The target is a STAS/SEC14 domain-containing protein from uncultured Draconibacterium sp.

Target sequence: MISTRYDSENNIIYLSHNGEVDINDAKKMLRMLKNKYNHLDYVYLLEDSRKSSFTFSISEIPILIKAVKENLYGILEVRHADIVSSPLDTAISFIYGQLVNPIRNYKYRAFSTEEAAIAWLKKGIYFQK

Starting nanobody (VHH), numbered sequentially along the chain: QVKLEESGGGLVQAGGSLRLSCAASERTLSKAEMAWFRQAPGAEREFVAVINSDGRPIYYADSVKGRFTISRDNAKVTVYLQMNNLKREDTAVYFCAVIWLIRTGGRRKRIEYWGQGTQVTVSS

Computed backbone of the complex, before any changes:
């Protein structure tokens, strides 16, 4: 199950997963982000995947790339930090990043700690003078 | 119950080649995505390559593109890693992994199987 919390003081959207995350869960998360946060110019996501596992095939990852383009089009900058802990989830994150980072307004990076993820999110345009 | 048996590691000079094999003990794993990972001393385990169930390579790590080739023989339930033009930075323990998705209550669950690893050492 995916849950969300918006920290308006830091402009960070917290996403957390518990259990298995399949391709439909991931697509629903992207639609939810569009519906809830399409008023923001800067969408900075801290996703915590440490208590979950991705249960979609690696060949299904392009479906998510299409969904990113469809749901996050028009936002000035998306920074998506993902905290992962297993070697296979790290591989999925690497492949996802290879496919999504060429999208102009979307940057993705995986981390092993929340502290590193937050530091990377705060390098976004929103936090620059 | 499920065993992954890796072979083909060893010592090789830089510029040389090795072929790794990983045989799975269960035929049902012929429907799984299979992958190679490696771990250098003092480093985290890193992704190398992954192949889908129909024998088409899906992805390679940037550090090995053009030098390594993943392939599989589903009749033998075996995945291979052909490593050419080896470099010192390729020195690592290489692990075979199987990513198997099963349905439980209408949802898929991921099960992971790992081999014991095989050492590849590339000398100058």
């Amino acid at each position: 199950m995916i849950s969300t919390r918006y920290d308006s003081e830091n402009n960070i959207i917290y996403l957390s997963h518990n259990g298995e995350v399949d391709i439909n869960d991931a697509k629903k998360m992207l639609r939810m982000l569009k519906n809830k946060y399409n008023h923001l110019d800067y969408v900075y996501l801290l996703e915590d995947s440490r208590k979950s596992s991705f249960t979609f095939s690696i060949s299904e990852i392009p479906i998510l790339i299409k969904a990113v383009k469809e749901n996050l089009y028009g936002i000035l900058e998306v920074r998506h930090a993902d905290i992962v802990s297993s070697p296979l989830d790290t591989a999925i994150s690497f492949i996802y990043g290879q496919l999504v980072n060429p999208i102009r307004n979307y940057k993705y990076r995986a981390f092993s700690t929340e502290e590193a993820a937050i530091a990377w999110l705060k390098k976004g345009i929103y936090f620059q003078k | 119950q499920v065993k992954l048996e890796e072979s083909g590691g060893g010592l090789v000079q830089a510029g040389g080649s090795l072929r790794l094999s990983c045989a799975a003990s269960e035929r049902t794993l012929s429907k799984a995505e299979m992958a190679w990972f490696r771990q250098a001393p003092g480093a985290e385990r890193e992704f190398v390559a992954v192949i889908n169930s129909d024998g088409r390579p899906i992805y390679y790590a940037d550090s090995v593109k053009g030098r390594f080739t993943i392939s599989r023989d589903n009749a033998k339930v075996t995945v291979y890693l052909q490593m050419n033009n080896l470099k010192r930075e390729d020195t690592a323990v290489y692990f075979c992994a199987v990513i198997w998705l099963i349905r439980t209550g209408g949802r898929r669950k991921r099960i992971e199987y790992w081999g014991q690893g095989t050492q590849v050492t590339v000398s100058s």

All structures and binding effects described here are computed, and none has been measured.

Should E33G+Y59I be made, recognition of the target is predicted to deteriorate sharply. In the starting binder, E33 of CDR1 lies against target S57 and I58 and hydrogen-bonds to the backbone of target I58 and S59. Binder Y59, in CDR2, covers the hydrophobic target residues I58, I95 and L99. The candidate shrinks both side chains and cannot be placed reliably on the target. The two effects are not separable, and the starting design remains the current lead.

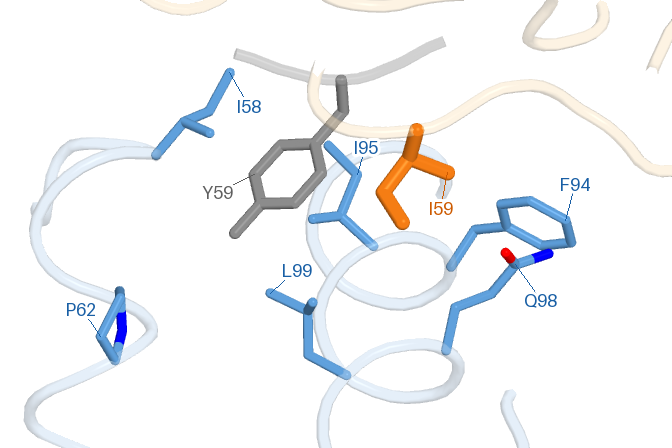
Y59I near target I58, I95 and L99, with the old side chain in gray, the new one in orange and target residues in blue. Here and below, any dashes link polar atoms that lie close in one sampled model; the text follows the consensus of the predictions, so the two can differ.

Scoring I99G suggests better predicted binding to the target. Binder I99, in CDR3, rests on target L88, which glycine only grazes. Elsewhere, binder N52 gains contact with target I58, and binder P57 with target I58 and S59, while binder E33 loses its hydrogen bond to the target S59 backbone. Removing the side chain may let CDR2 settle closer. This candidate becomes the current lead.

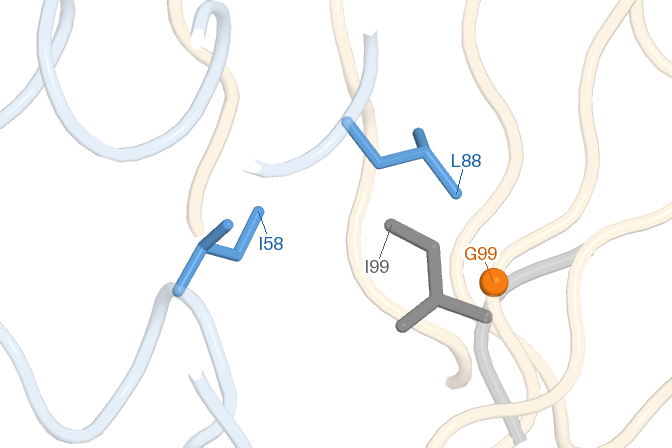
I99G with target I58 and L88.

Variant R110H is predicted to be strongly affinity-lowering. Binder R110, in CDR3, forms a salt bridge with target D89, hydrogen-bonds to the target F54 backbone and lies along target L88. Histidine is shorter and mostly uncharged, so it probably cannot supply the same combination. No dependable complex emerges, and the replacement is dropped.

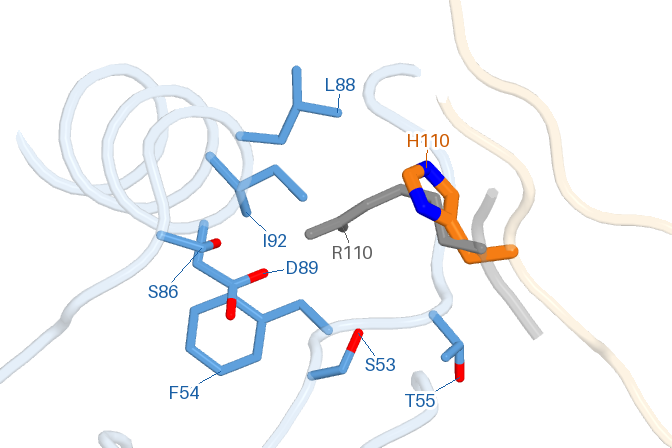
R110H, laid onto the earlier design's pose, with target F54, L88 and D89.

Scoring of R107Y+R110I places its predicted binding far below that of the current lead. Besides R110, this candidate removes a second CDR3 arginine, R107, which pairs with target D22 and D25 and hydrogen-bonds to the target E20 backbone. Neither new residue offers a positive charge to these acidic groups, a plausible reason why the binding mode becomes uncertain. The share due to R107Y is unknown, and neither replacement is kept.

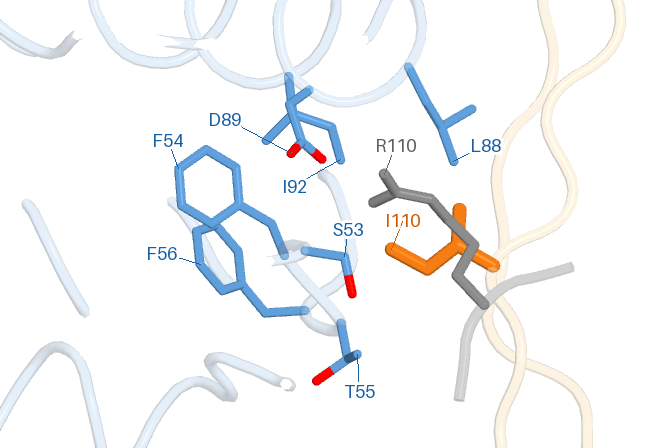
R110I with target F54, T55, L88 and D89.

Should the binder carry Y59W+R110V, its affinity is expected to fall steeply. Tryptophan brings a larger ring to the position facing target I58, I95 and L99, while valine removes the charge that pairs with target D89. The modelled complex is too uncertain to show whether the ring fits, and the current lead stands.

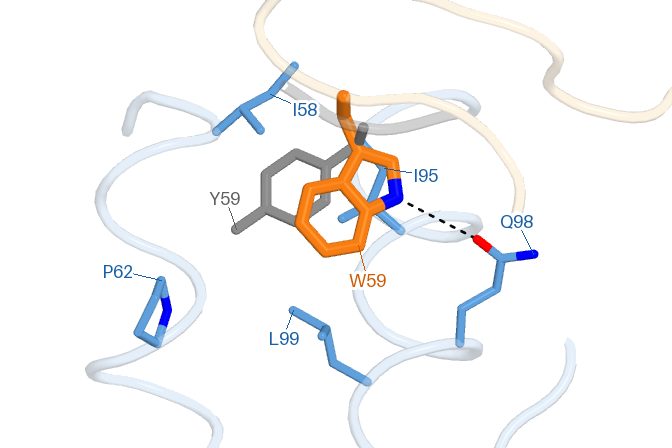
Y59W with target I58, I95 and L99.

Should R110V be made alone, predicted recognition again deteriorates sharply, with no trustworthy placement of the binder. This replacement is therefore enough to produce a loss like the preceding one, which leaves the effect of Y59W open. A small hydrocarbon side chain can form neither the salt bridge to target D89 nor the hydrogen bond to target F54, and that is the likely cost. Arginine stays.

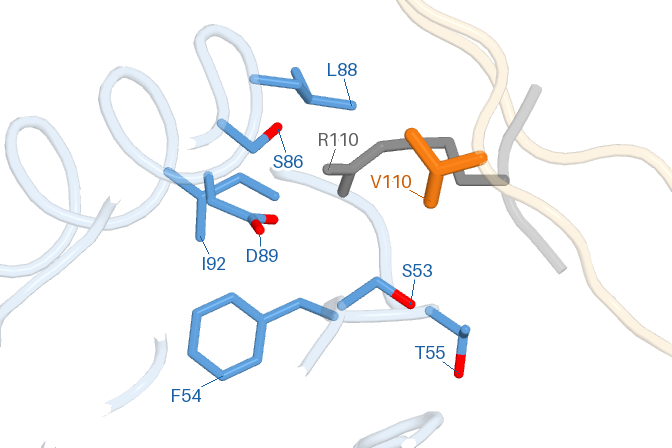
R110V with target F54, L88 and D89.

Scoring E33I+A97V suggests much poorer computed binding. Binder residue 33 leaves target S57 and I58 and, as isoleucine, meets target P87 and L88. Binder A97 in CDR3 only brushes target L88, whereas V97 contacts target P87. The binder shifts: its R110 gains a hydrogen bond to target S86, but its V50, N52 and P57 all lose target I58. The added hydrophobic bulk may favor a position that pulls CDR2 away. The pair is discarded.

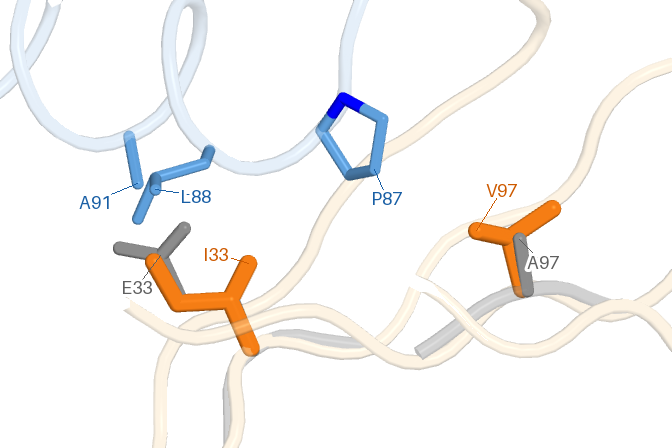
E33I+A97V, with the old binder laid onto the new pose, near target P87, L88 and A91.

Variant L101A is modelled as strongly affinity-lowering. Binder L101, in CDR3, lies across the target loop residues T55, F56 and S57. With alanine there, no well-defined complex is obtained. A methyl group is probably too small to cover this stretch of loop, and leucine is retained.

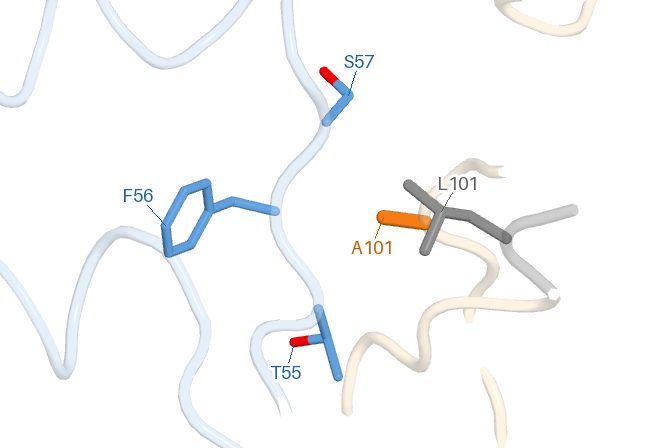
L101A with target T55, F56 and S57.

Scoring of Y59R places it below the current lead in predicted binding. Arginine still reaches target I95 and L99 but loses the tyrosine's contact with target I58, and binder N52 and P57 also lose their packing. Binder R45 gains a hydrogen bond to the target S85 backbone and binder A97 closes on target L88, evidently without compensating. An aromatic ring seems to suit this hydrophobic patch better than a flexible, charged chain, and tyrosine stays.

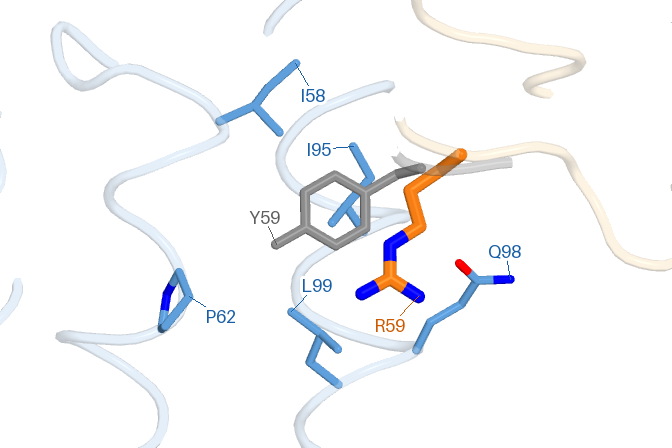
Y59R with target I58, I95 and L99.

Should the binder carry E33D, its predicted affinity will fall. In the current lead, E33 touches target S57 and I58 and hydrogen-bonds to the backbone of the latter. Aspartate keeps the charge but is one methylene shorter, and here it only skims target I58 and L88, suggesting that it lacks the reach. Binder P57 also loses target S59, although binder R45 and A97 pick up target S85 and P87, respectively. The current lead is unchanged.

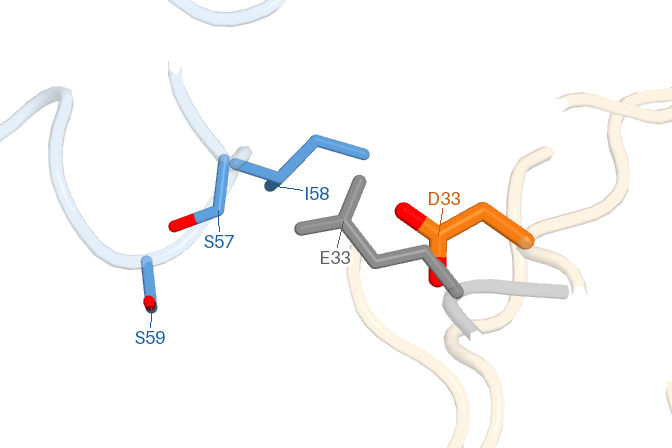
E33D with target S57, I58 and S59.

Should P57Y+K109H be made, recognition of the target is expected to improve. In CDR2, Y57 meets target I58 and S59 as proline does, but offers a broader surface. In CDR3, K109 makes only marginal contact with target E20 and T55, whereas H109 sits against target E20 and hydrogen-bonds to it. Binder E33 also gains a hydrogen bond to target S57, and binder W114 gains contact with target L88. Either replacement could account for the benefit, and both enter the current lead.

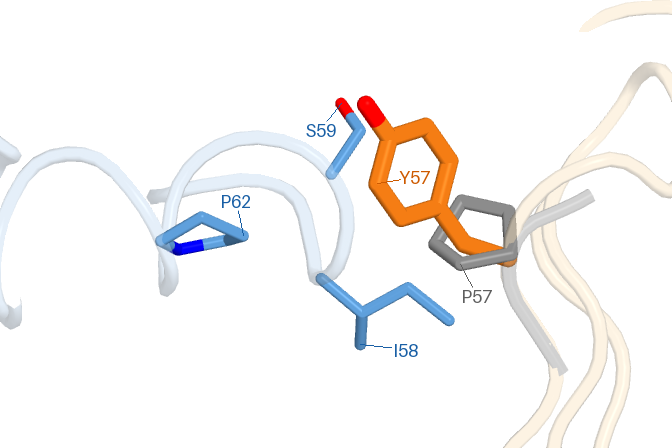
P57Y with target I58, S59 and P62.

Scoring E112I suggests essentially unchanged predicted binding. Glutamate and isoleucine at this CDR3 position both lean on target L88, so the contact apparently does not need a charge. The hydrogen bond between binder E33 and target S57 is lost, with no clear net effect. The replacement is not carried forward.

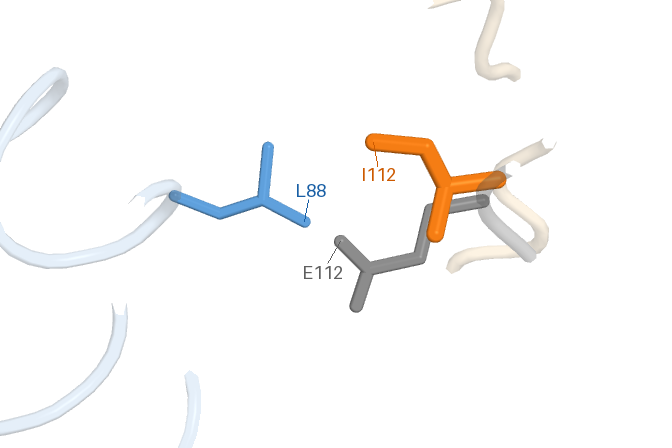
E112I with target L88.

Variant E33D, now made in the lead containing P57Y+K109H, is predicted to be affinity-enhancing. This time aspartate preserves what glutamate does: it lies against target S57 and I58 and hydrogen-bonds to target S57 and the target I58 backbone. Binder F47 loses target I95 and binder A61 loses target F94, so the contacts do not explain the gain. The reversal from the earlier E33D candidate suggests that the intervening replacements bring the target within reach of the shorter side chain. This candidate becomes the current lead.

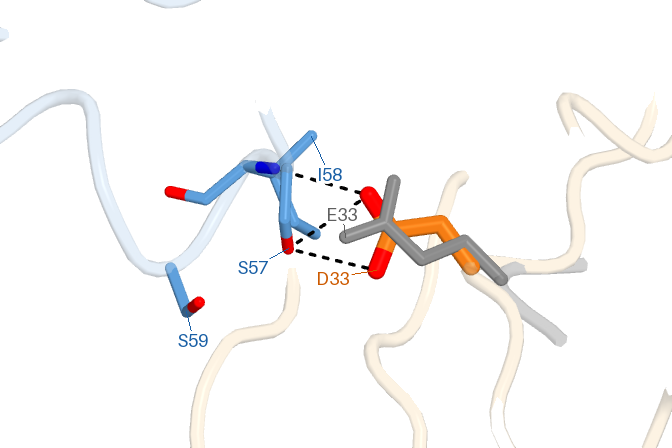
E33D beside target S57, I58 and S59.

Scoring of A97S+L101T places its computed binding below that of the current lead. Binder residue 97 hardly reaches target L88 as either alanine or serine. Binder T101 makes a hydrogen bond to the target T55 backbone but gives up leucine's packing across target T55, F56 and S57. Together with L101A, this points to lost hydrophobic coverage, although A97S may contribute. Neither replacement is adopted.

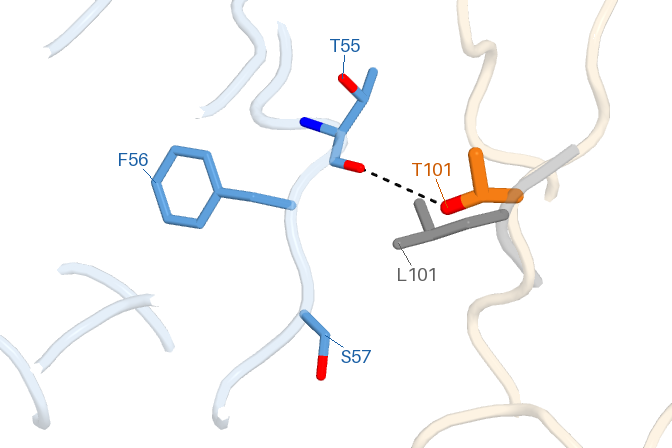
L101T with target T55, F56 and S57.

Should the binder carry V50L+R107L, its modelled affinity will drop substantially. Binder L50, in CDR2, keeps valine's contact with target I58 and adds target I95. Binder L107 has no stable partner, giving up arginine's salt bridge to target D25 and hydrogen bond to the target E20 backbone. Binder D33 also loses its hold on target S57 and its hydrogen bond to target I58. Binder F37, E44 and E112 gain contacts with target T90, S112 and S86, respectively, but the lost polar interactions appear to matter more. The pair is rejected.

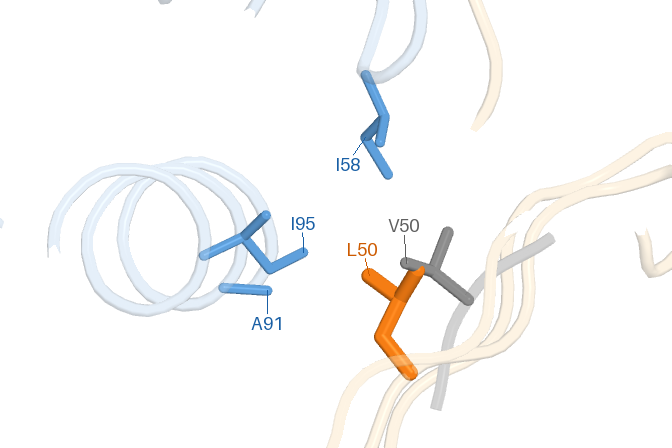
V50L with target I58, A91 and I95.

Should R108G+R110L be made, recognition is predicted to deteriorate severely. Binder R108, in CDR3, forms a salt bridge with target E60 and a hydrogen bond to the target T55 backbone, while glycine scarcely meets target E20 and T55. Binder L110 contacts target S53 in place of target F54, L88 and D89. The disruption spreads, as binder R107 releases target E20 and D25 and binder W114 leaves target L88. Because replacing R110 alone is already costly, the role of R108G remains unresolved. The current lead is retained.

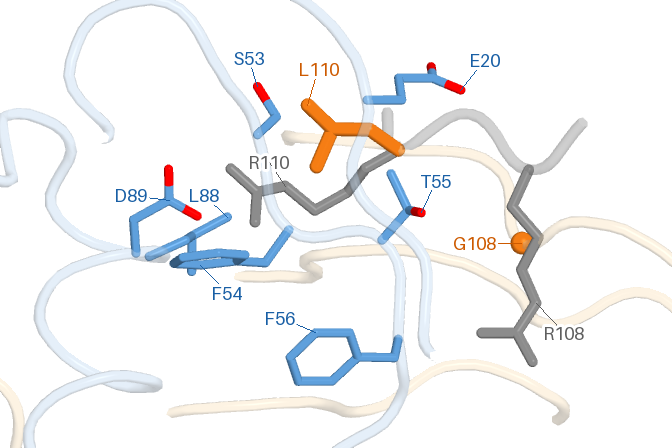
R108G+R110L with target E20, S53, F54, T55, L88 and D89.

The best design overall carries E33D+P57Y+I99G+K109H. It is predicted to bind far better than the starting nanobody, and its interface is modelled with confidence.

Final sequence: QVKLEESGGGLVQAGGSLRLSCAASERTLSKADMAWFRQAPGAEREFVAVINSDGRYIYYADSVKGRFTISRDNAKVTVYLQMNNLKREDTAVYFCAVGWLIRTGGRRHRIEYWGQGTQVTVSS

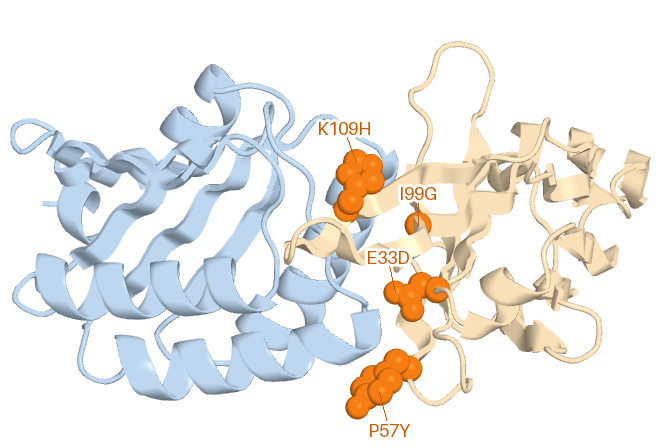
The whole final complex, with the target in pale blue, the binder in pale orange and side chains that differ from the start as orange spheres.

Against this target, the predictions favor a positively charged CDR3 facing the acidic residues. The evidence is strongest for binder R110, which engages target D89, F54 and L88. Binder R107 and R108 pair with target D25 and E60 and also look worth keeping, though they are replaced only in combinations. Packing is best served by a bulky hydrophobic residue at binder 101, over target T55 to S57, and by tyrosine at binder 59, over target I58, I95 and L99. Framework residues F37, F47 and W114 add untested contacts around target P87, L88, A91 and F94.

The predictions also favor glycine at binder 99, the binder pair Y57 and H109, and an acidic residue at binder 33 that hydrogen-bonds to target S57 and I58, with aspartate preferred only once that pair is present. Binder 112 accepts glutamate or isoleucine. The changes to avoid are removing the interface arginines, shrinking binder L101, placing arginine at binder 59, and combinations that draw CDR1 and CDR2 away from target I58.